User: The target is the FAD assembly factor SdhE from Alphaproteobacteria: MTGSTRSSDGLDDRRKRLLFRCWHRGMREVDLILGRFADAEIGSLTDSELIDLESLIEVPDPDLYAALSGGAPLAPEYRTALFNRIKSFRTSGQGA

The starting binder is a nanobody: QLQLVESGGGLVQAGGSMRLSCAASGSISGKSMGWHRQAPGKQRELVAAIISDGTEYDDSVKGRFTISRDNTKNTVYLQMNSLKVEDTAVYYCARYELSPPFKEYWGQGTQVTVSS

Predicted starting complex, target first:
């Protein structure tokens, strides 16, 4: 069961699928971090940010969680402005 | 109440193929549907989904698995090719509501065991 509070109504198909993927990772901690970010921001992401998110969601959950929580960093190709936005969103308490 | 019933699981040798079916008790036309799997000791994970007019696959199955549906039979399929031992799991069919109340419907699961 997702914790989503954002309807997919009105989103284009690409954003709908990304919102779905963010909430259906499998690891609860990652679902909450990515899902809450996507609920808040998916509608306003630029095309460049959507590309970065599409790449990021392919990262295995343990690696992604470690990078978000101060552990081992991701490979350089995933250290994007979007990733920094997600990390900042989490630490601001909006993603908690 | 919508019911989802999976079938087609069983024992298969590595490198083999298998097709899972999910029969729905009501219309699936226009609905978002998917397959998840759960291996022993692991969390249930997404395998494949039809969301709106597109498909999503976990990276571990891309190129090997194909999700499809037959709206006239209210059935969703998962064609699994080039099976690996790590594909061993219970496979669950799901239907998703992508707007409030975000209800999800789940089947009982079907066991897939891939032997080396």

How does it sit?

Expert: Binder L46, A49, I51 and Y96 gather around target F20, binder E56 forms salt bridges with target R17 and R21, and CDR3 lies along the target's N-terminal stretch. Numbering is sequential along each chain. Every structure and change in binding here is computed, not measured.

User: With that as the baseline, what does A49M+G54N do?

Expert: In CDR2, A49 rests on target F20 and G54 grazes target R17. Predicted affinity falls. The mutant has no reliable pose, so crowding of F20 by the longer methionine is only a guess.

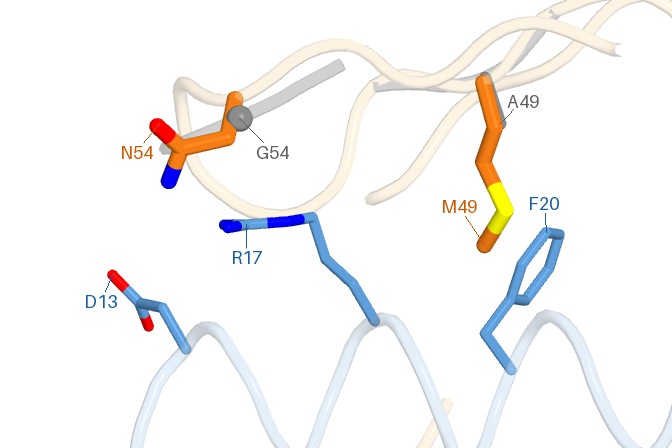
A49M+G54N on the earlier pose near target D13, R17 and F20, with old side chains gray, new ones orange and target residues blue. Only one of the repeated predictions is pictured each time, with dashes for its possible hydrogen bonds; the text follows the consensus of the predictions, so the two can differ.

User: What about S32D+S52D?

Expert: S32 in CDR1 has no steady partner, while S52 in CDR2 touches target D13. The modelled interface deteriorates. Placement is uncertain, but an aspartate at 52 could repel D13.

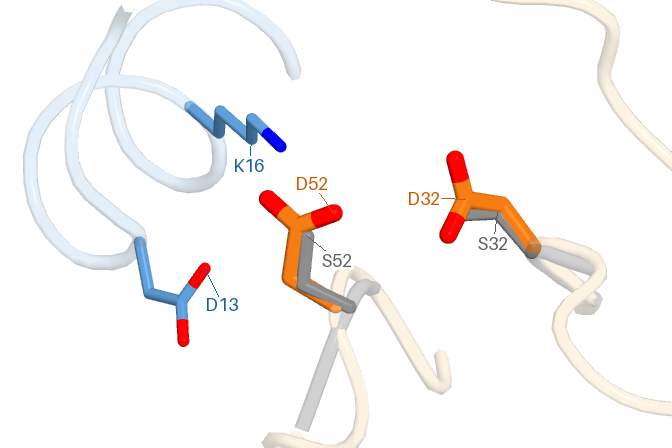
S32D+S52D on the earlier pose, beside target D13 and K16.

User: And D53R+E104I?

Expert: D53 in CDR2 sits near the like-charged target D13, and E104 in CDR3 hydrogen-bonds to target H24. Predicted affinity is lower, with no dependable pose. Isoleucine's side chain cannot keep that bond, which may outweigh any relief of repulsion.

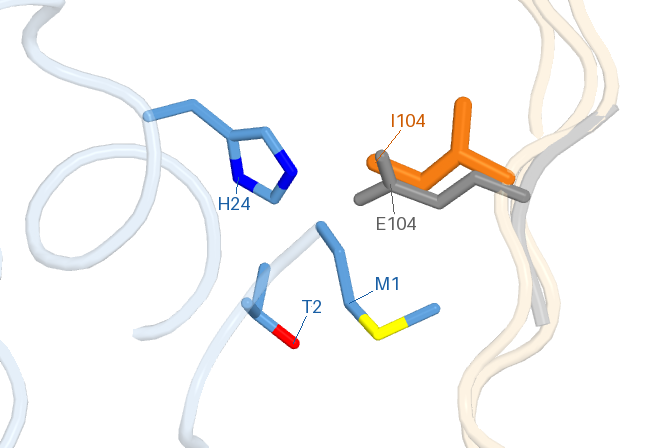
E104I on the earlier pose, with target M1, T2 and H24.

User: How does I51L+S99D fare?

Expert: I51 in CDR2 lies against target R17 and F20, and S99 in CDR3 brushes target S7 and D9. This pair lowers predicted affinity. The pose is unresolved, though leucine may fit less well, or aspartate may repel D9.

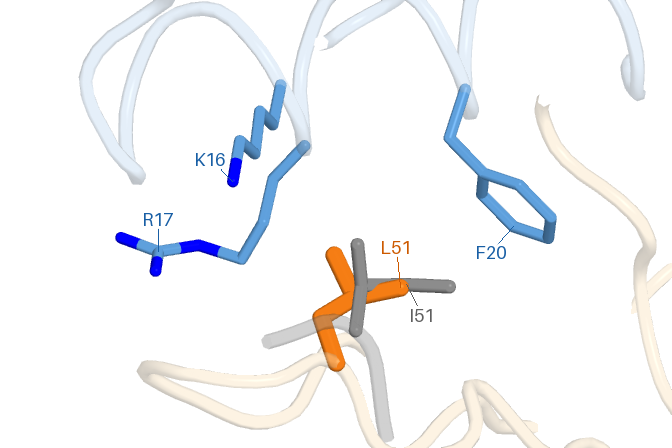
I51L on the earlier pose, near target K16, R17 and F20.

User: What happens with E56R+F102L?

Expert: E56 in CDR2 pairs with target R17 and R21, while F102 in CDR3 lies along target S4 through S7. Predicted affinity falls. No clear pose emerges, but an arginine facing two arginines plausibly turns attraction into repulsion.

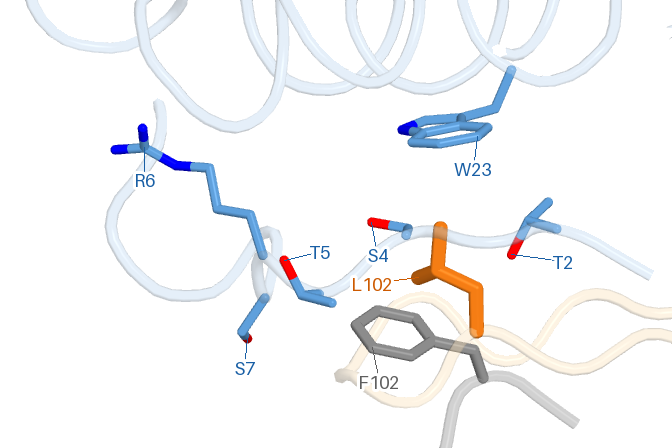
F102L on the earlier pose, with target T2, S4 through S7 and W23.

User: And D53G+F102L?

Expert: Binder D53 is the acid near target D13, and F102 is the ring on the target's N-terminal stretch. Predicted affinity rises sharply, and this mutant becomes the baseline.

The pose shifts. Binder L102 settles against target L19 and W23, and its backbone hydrogen-bonds to target D39. Binder L98 gains target K16, L19 and F20, while G53 only skims target R17. Binder Q43 leaves target G26, E56 stops packing against target R17, and D59 moves away from the like-charged target E58.

CDR3 probably benefits from covering a hydrophobic helical surface, and removing D53 may ease repulsion. Neither swap can take sole credit, especially as F102L also appears in the unfavorable pairing with E56R.

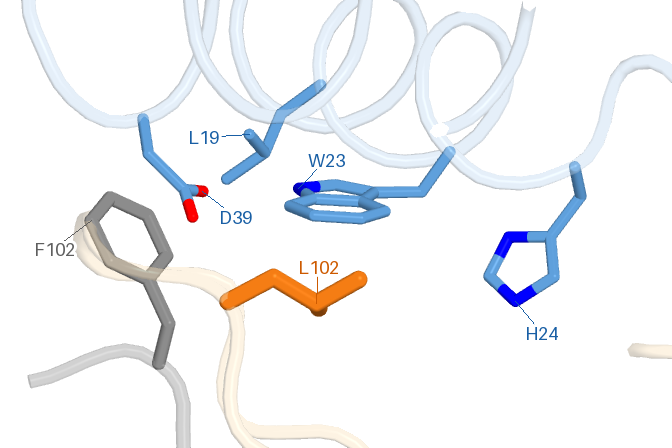
F102L with the old binder laid onto the new pose, near target L19, W23, H24 and D39.

User: From that baseline, what does S52D+S99D do?

Expert: Binder S52 touches target D13, and S99 hydrogen-bonds to the backbone of target S8. The modelled interface deteriorates greatly. In a shifted pose, D52 forms a salt bridge with target K16, and D99 bonds to target S7 but lies near the acidic target D9. Binder L98 loses target K16 and L19, and P100 loses target L11. The new polar contacts apparently cannot repay the lost packing.

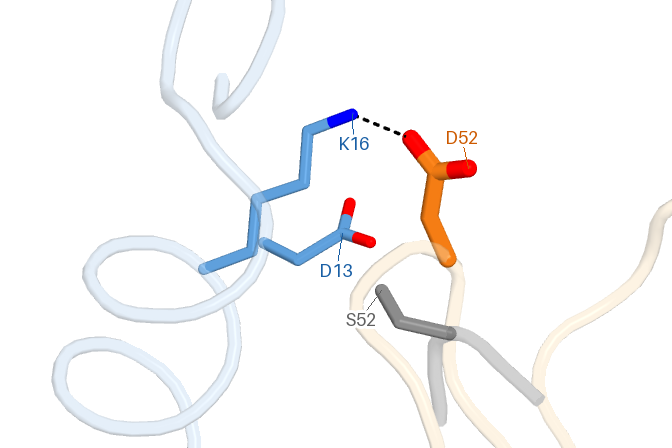
S52D beside target D13 and K16.

User: What about S52N+P100G?

Expert: S52 meets target D13, while P100 in CDR3 nestles among target L11, L19, D39 and I42. Predicted affinity is far lower. There is no trustworthy pose, but glycine removes both proline's packing surface and its backbone restraint, which could loosen the loop.

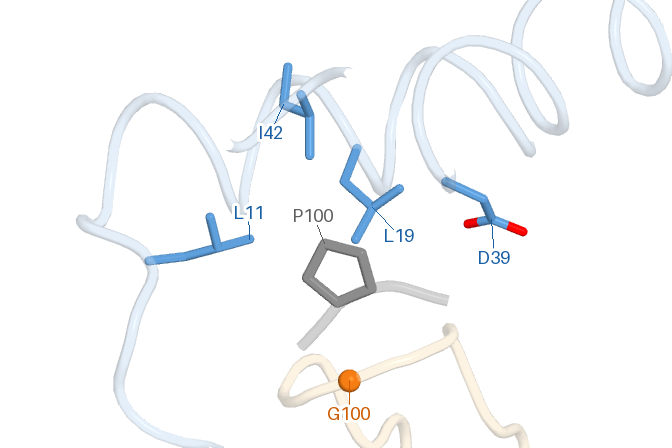
P100G on the earlier pose, among target L11, L19, D39 and I42.

User: And E56W+L98G?

Expert: Binder E56 now rests on target F20, and L98 spans target K16, L19 and F20. Predicted affinity falls steeply. The binder sits differently, with W56 on target Y65 and A66, and G98 just grazing target I57 through P60. Losing the leucine, adding a bulky ring, or both may dislodge it.

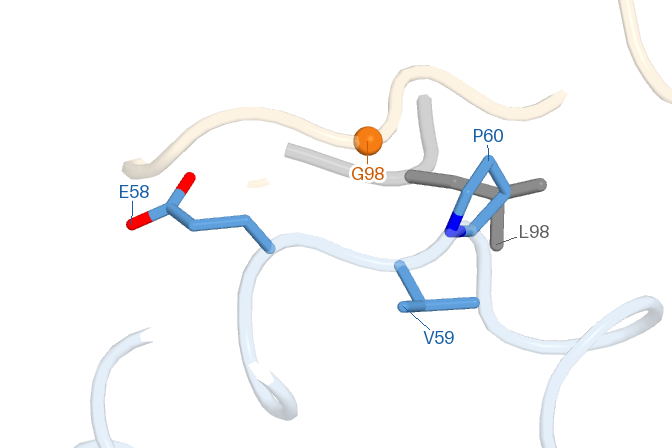
L98G with the old binder laid onto the new pose, near target E58, V59 and P60.

User: How does I51F+L98K compare?

Expert: Both original residues touch target F20, with I51 also reaching target R17 and L98 reaching target K16 and L19. The modelled interface deteriorates badly. With no settled pose, the reasons are tentative: phenylalanine may be too large, and lysine brings positive charge toward K16.

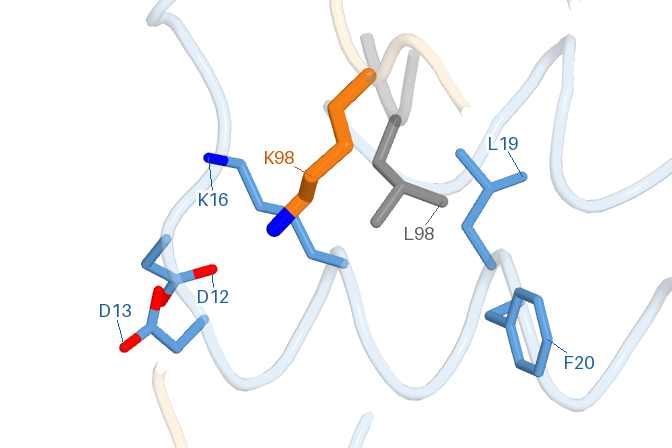
L98K on the earlier pose, with target D12, D13, K16, L19 and F20.

User: What does S52A+L102I do?

Expert: S52 contacts target D13, while L102 lies on target L19 and W23 and bonds through its backbone to target D39. Predicted affinity is much lower. A52 now touches target K16, and I102 meets target F20 and W23 without the D39 bond. Binder E56 regains target R17, but L98 loses target L19 and P100 loses target I42. Isoleucine branches closer to the backbone and may unseat the loop, though the loss of serine's hydroxyl could also matter.

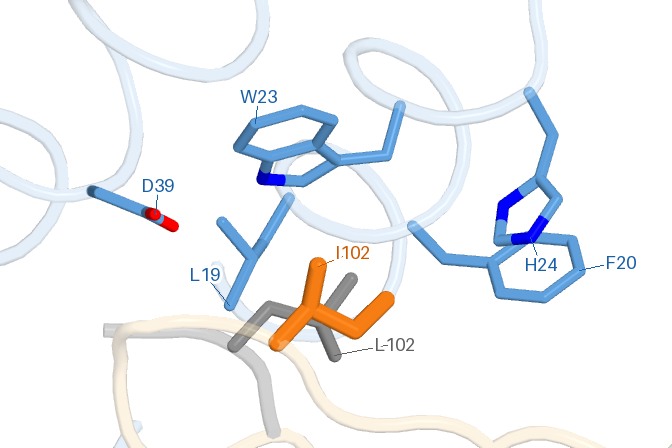
L102I among target L19, F20, W23, H24 and D39.

User: And G53N+L98G?

Expert: G53 has only a glancing contact with target R17, whereas L98 covers target K16, L19 and F20. There is a large fall in predicted affinity, and no firm placement. Both mutants containing L98G fare poorly, which suggests that the leucine matters.

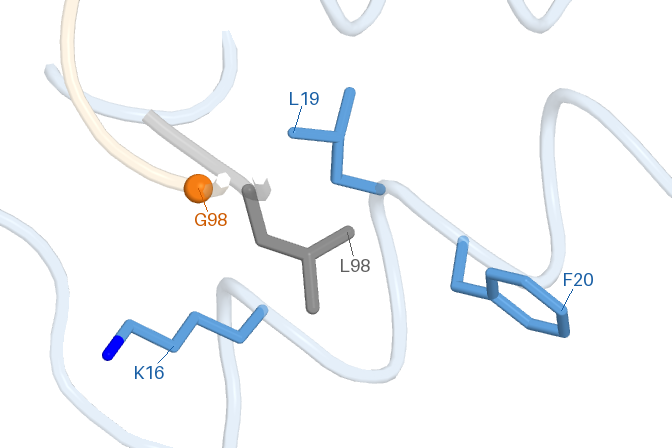
L98G on the earlier pose, over target K16, L19 and F20.

User: What about P101H+L102S?

Expert: In CDR3, P101 leans on target D39, and L102 on target L19 and W23. The modelled interface deteriorates severely. The pose is uncertain, but a small polar serine would cover that hydrophobic patch poorly, and replacing proline may relax the turn.

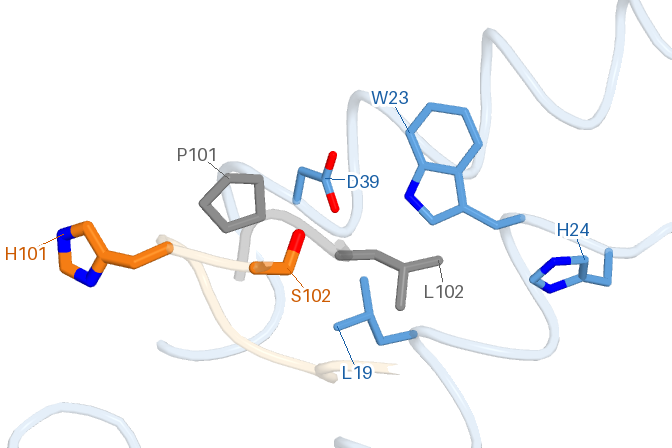
P101H+L102S on the earlier pose, near target L19, W23, H24 and D39.

User: How does L98Y+P101K fare?

Expert: L98 sits across target K16, L19 and F20, and P101 against target D39. Predicted affinity is lower. Y98 keeps K16 and L19 but trades F20 for target L11, K101 still touches D39, and binder L102 picks up F20. Binder P100, however, loses target L19, D39 and I42, so the larger neighbors may be lifting it from its seat.

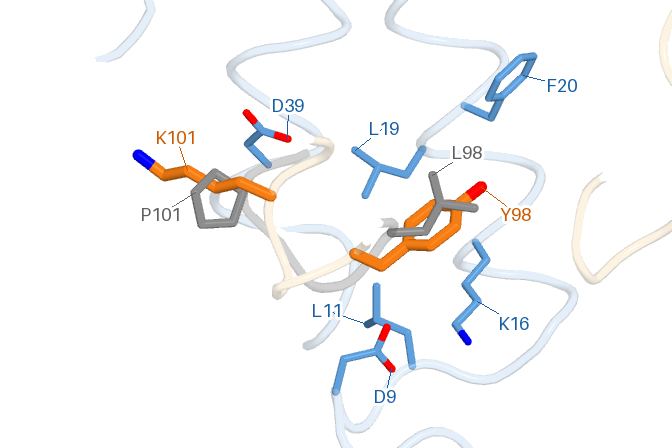
L98Y+P101K with target D9, L11, K16, L19, F20 and D39.

User: And E56L+P100G?

Expert: E56 touches target F20, and P100 fits among target L11, L19, D39 and I42. Predicted affinity falls a long way, leaving no reliable pose. This echoes the earlier P100G mutant and points to the proline, although neither mutant isolates it.

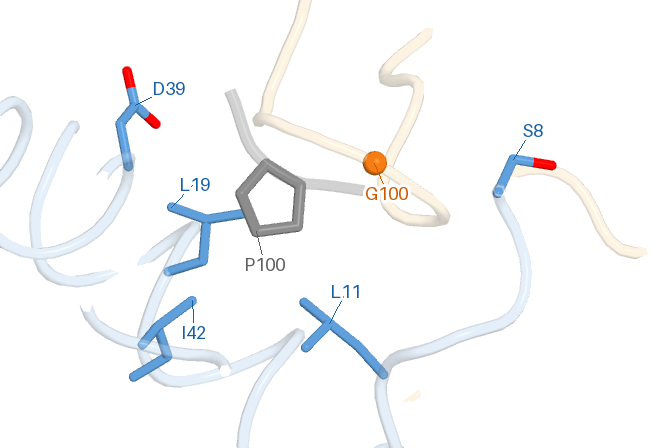
P100G on the earlier pose, with target S8, L11, L19, D39 and I42.

User: What happens with S52Y+L98H?

Expert: S52 adjoins target D13, and L98 lies over target K16, L19 and F20. The result is far lower predicted affinity. The binder cannot be placed with confidence, but tyrosine may crowd a small site, and histidine is more polar than the leucine it replaces.

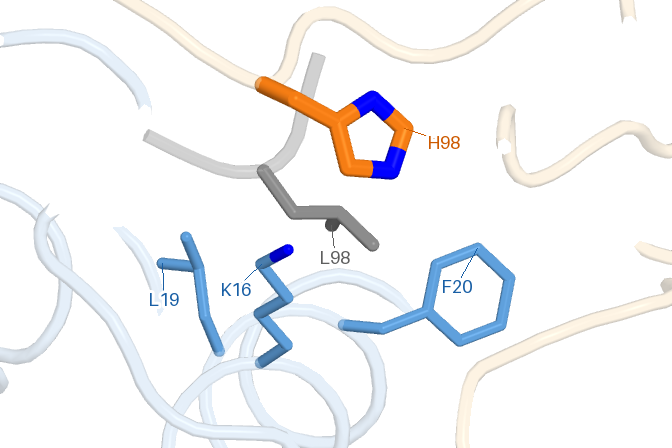
L98H on the earlier pose, facing target K16, L19 and F20.

User: What about L98M+L102V?

Expert: The two leucines share target L19, with L98 also on target K16 and F20, and L102 on target W23. The modelled interface deteriorates sharply. No dependable contacts explain why. Both replacements are hydrophobic, so shape and reach probably matter too.

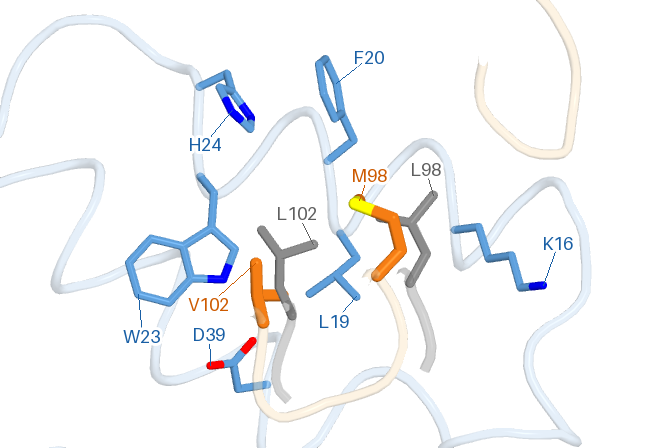
L98M+L102V with target K16, L19, F20, W23, H24 and D39.

User: And K31V+G54E?

Expert: K31 in CDR1 has no stable target contact, and G54 in CDR2 just brushes target R17. The modelled interface improves, and both swaps join the baseline. E54 lies against R17, and binder S52 gains a hydrogen bond to target D13, while V31 has no steady partner. Glutamate plausibly suits the positive arginine, although no salt bridge is modelled and a contribution from K31V cannot be excluded.

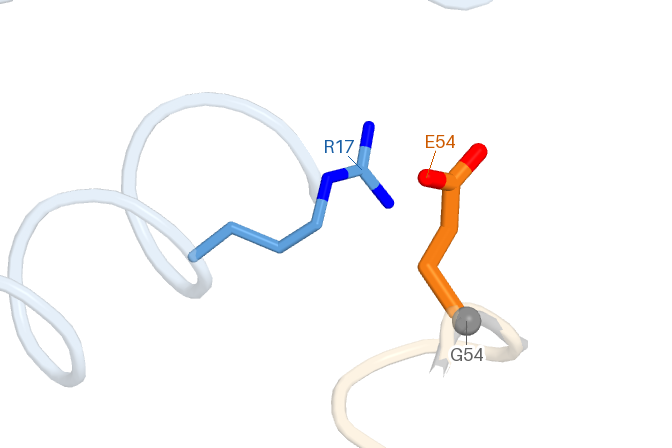
G54E beside target R17.

User: What does Y96F+L102G do?

Expert: Y96 in CDR3 touches target F20, and L102 covers target L19 and W23, with its backbone bonded to target D39. Predicted affinity falls heavily, so the baseline stands. No convincing pose remains. Removing leucine's whole side chain seems the likelier cause, but tyrosine's hydroxyl may count as well.

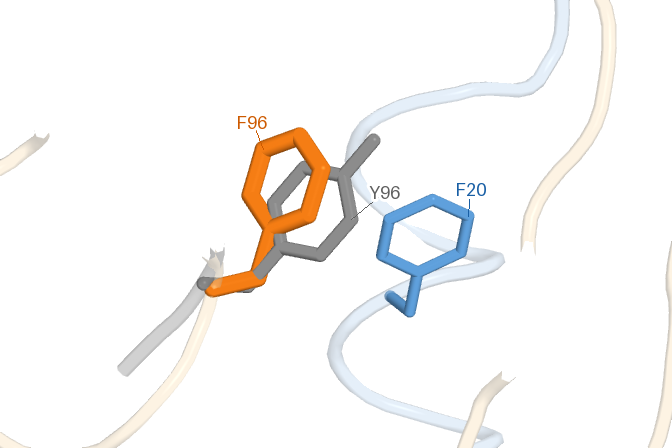
Y96F on the earlier pose, next to target F20.

User: Which design comes out best overall?

Expert: It carries K31V+D53G+G54E+F102L: QLQLVESGGGLVQAGGSMRLSCAASGSISGVSMGWHRQAPGKQRELVAAIISGETEYDDSVKGRFTISRDNTKNTVYLQMNSLKVEDTAVYYCARYELSPPLKEYWGQGTQVTVSS

Its predicted affinity is far higher than the starting design's, and its interface is modelled with moderate confidence.

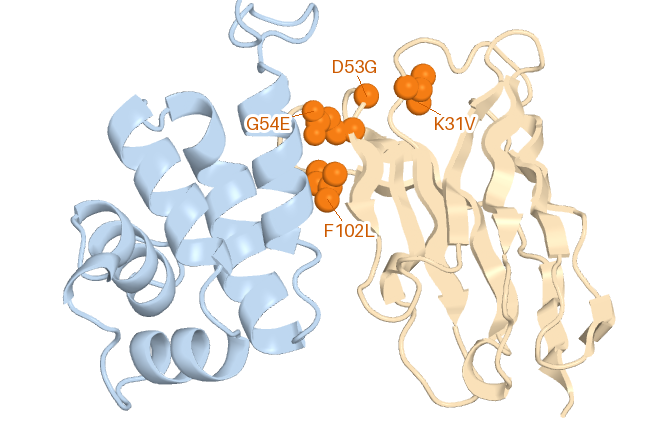
The whole final complex, with the target pale blue, the binder pale orange and the side chains changed by K31V+D53G+G54E+F102L as orange spheres.

User: What does this target want from a binder?

Expert: The predictions favor a closely fitted hydrophobic CDR3 on the target's helical face. That means leucine at binder 98 against target K16 and F20, proline at 100 among target L11, L19, D39 and I42, and proline at 101 against D39. Leucine at 102 covers target L19 and W23 while its backbone bonds to D39. Binder L46, A49, I51 and Y96 surround target F20, and binder E104 hydrogen-bonds to target H24.

In CDR2, they favor a small hydrogen-bonding serine at 52 beside target D13, glycine at 53, and glutamate at 54 against target R17.

They disfavor mutants with aspartate at binder 52 or 99, near the target's own acids, with extra bulk at 49 or 51, or with glycine at 98, 100 or 102. Even conservative replacements for the CDR3 leucines accompany lower predicted affinity. Because the swaps come in pairs, these preferences for single positions remain inferences.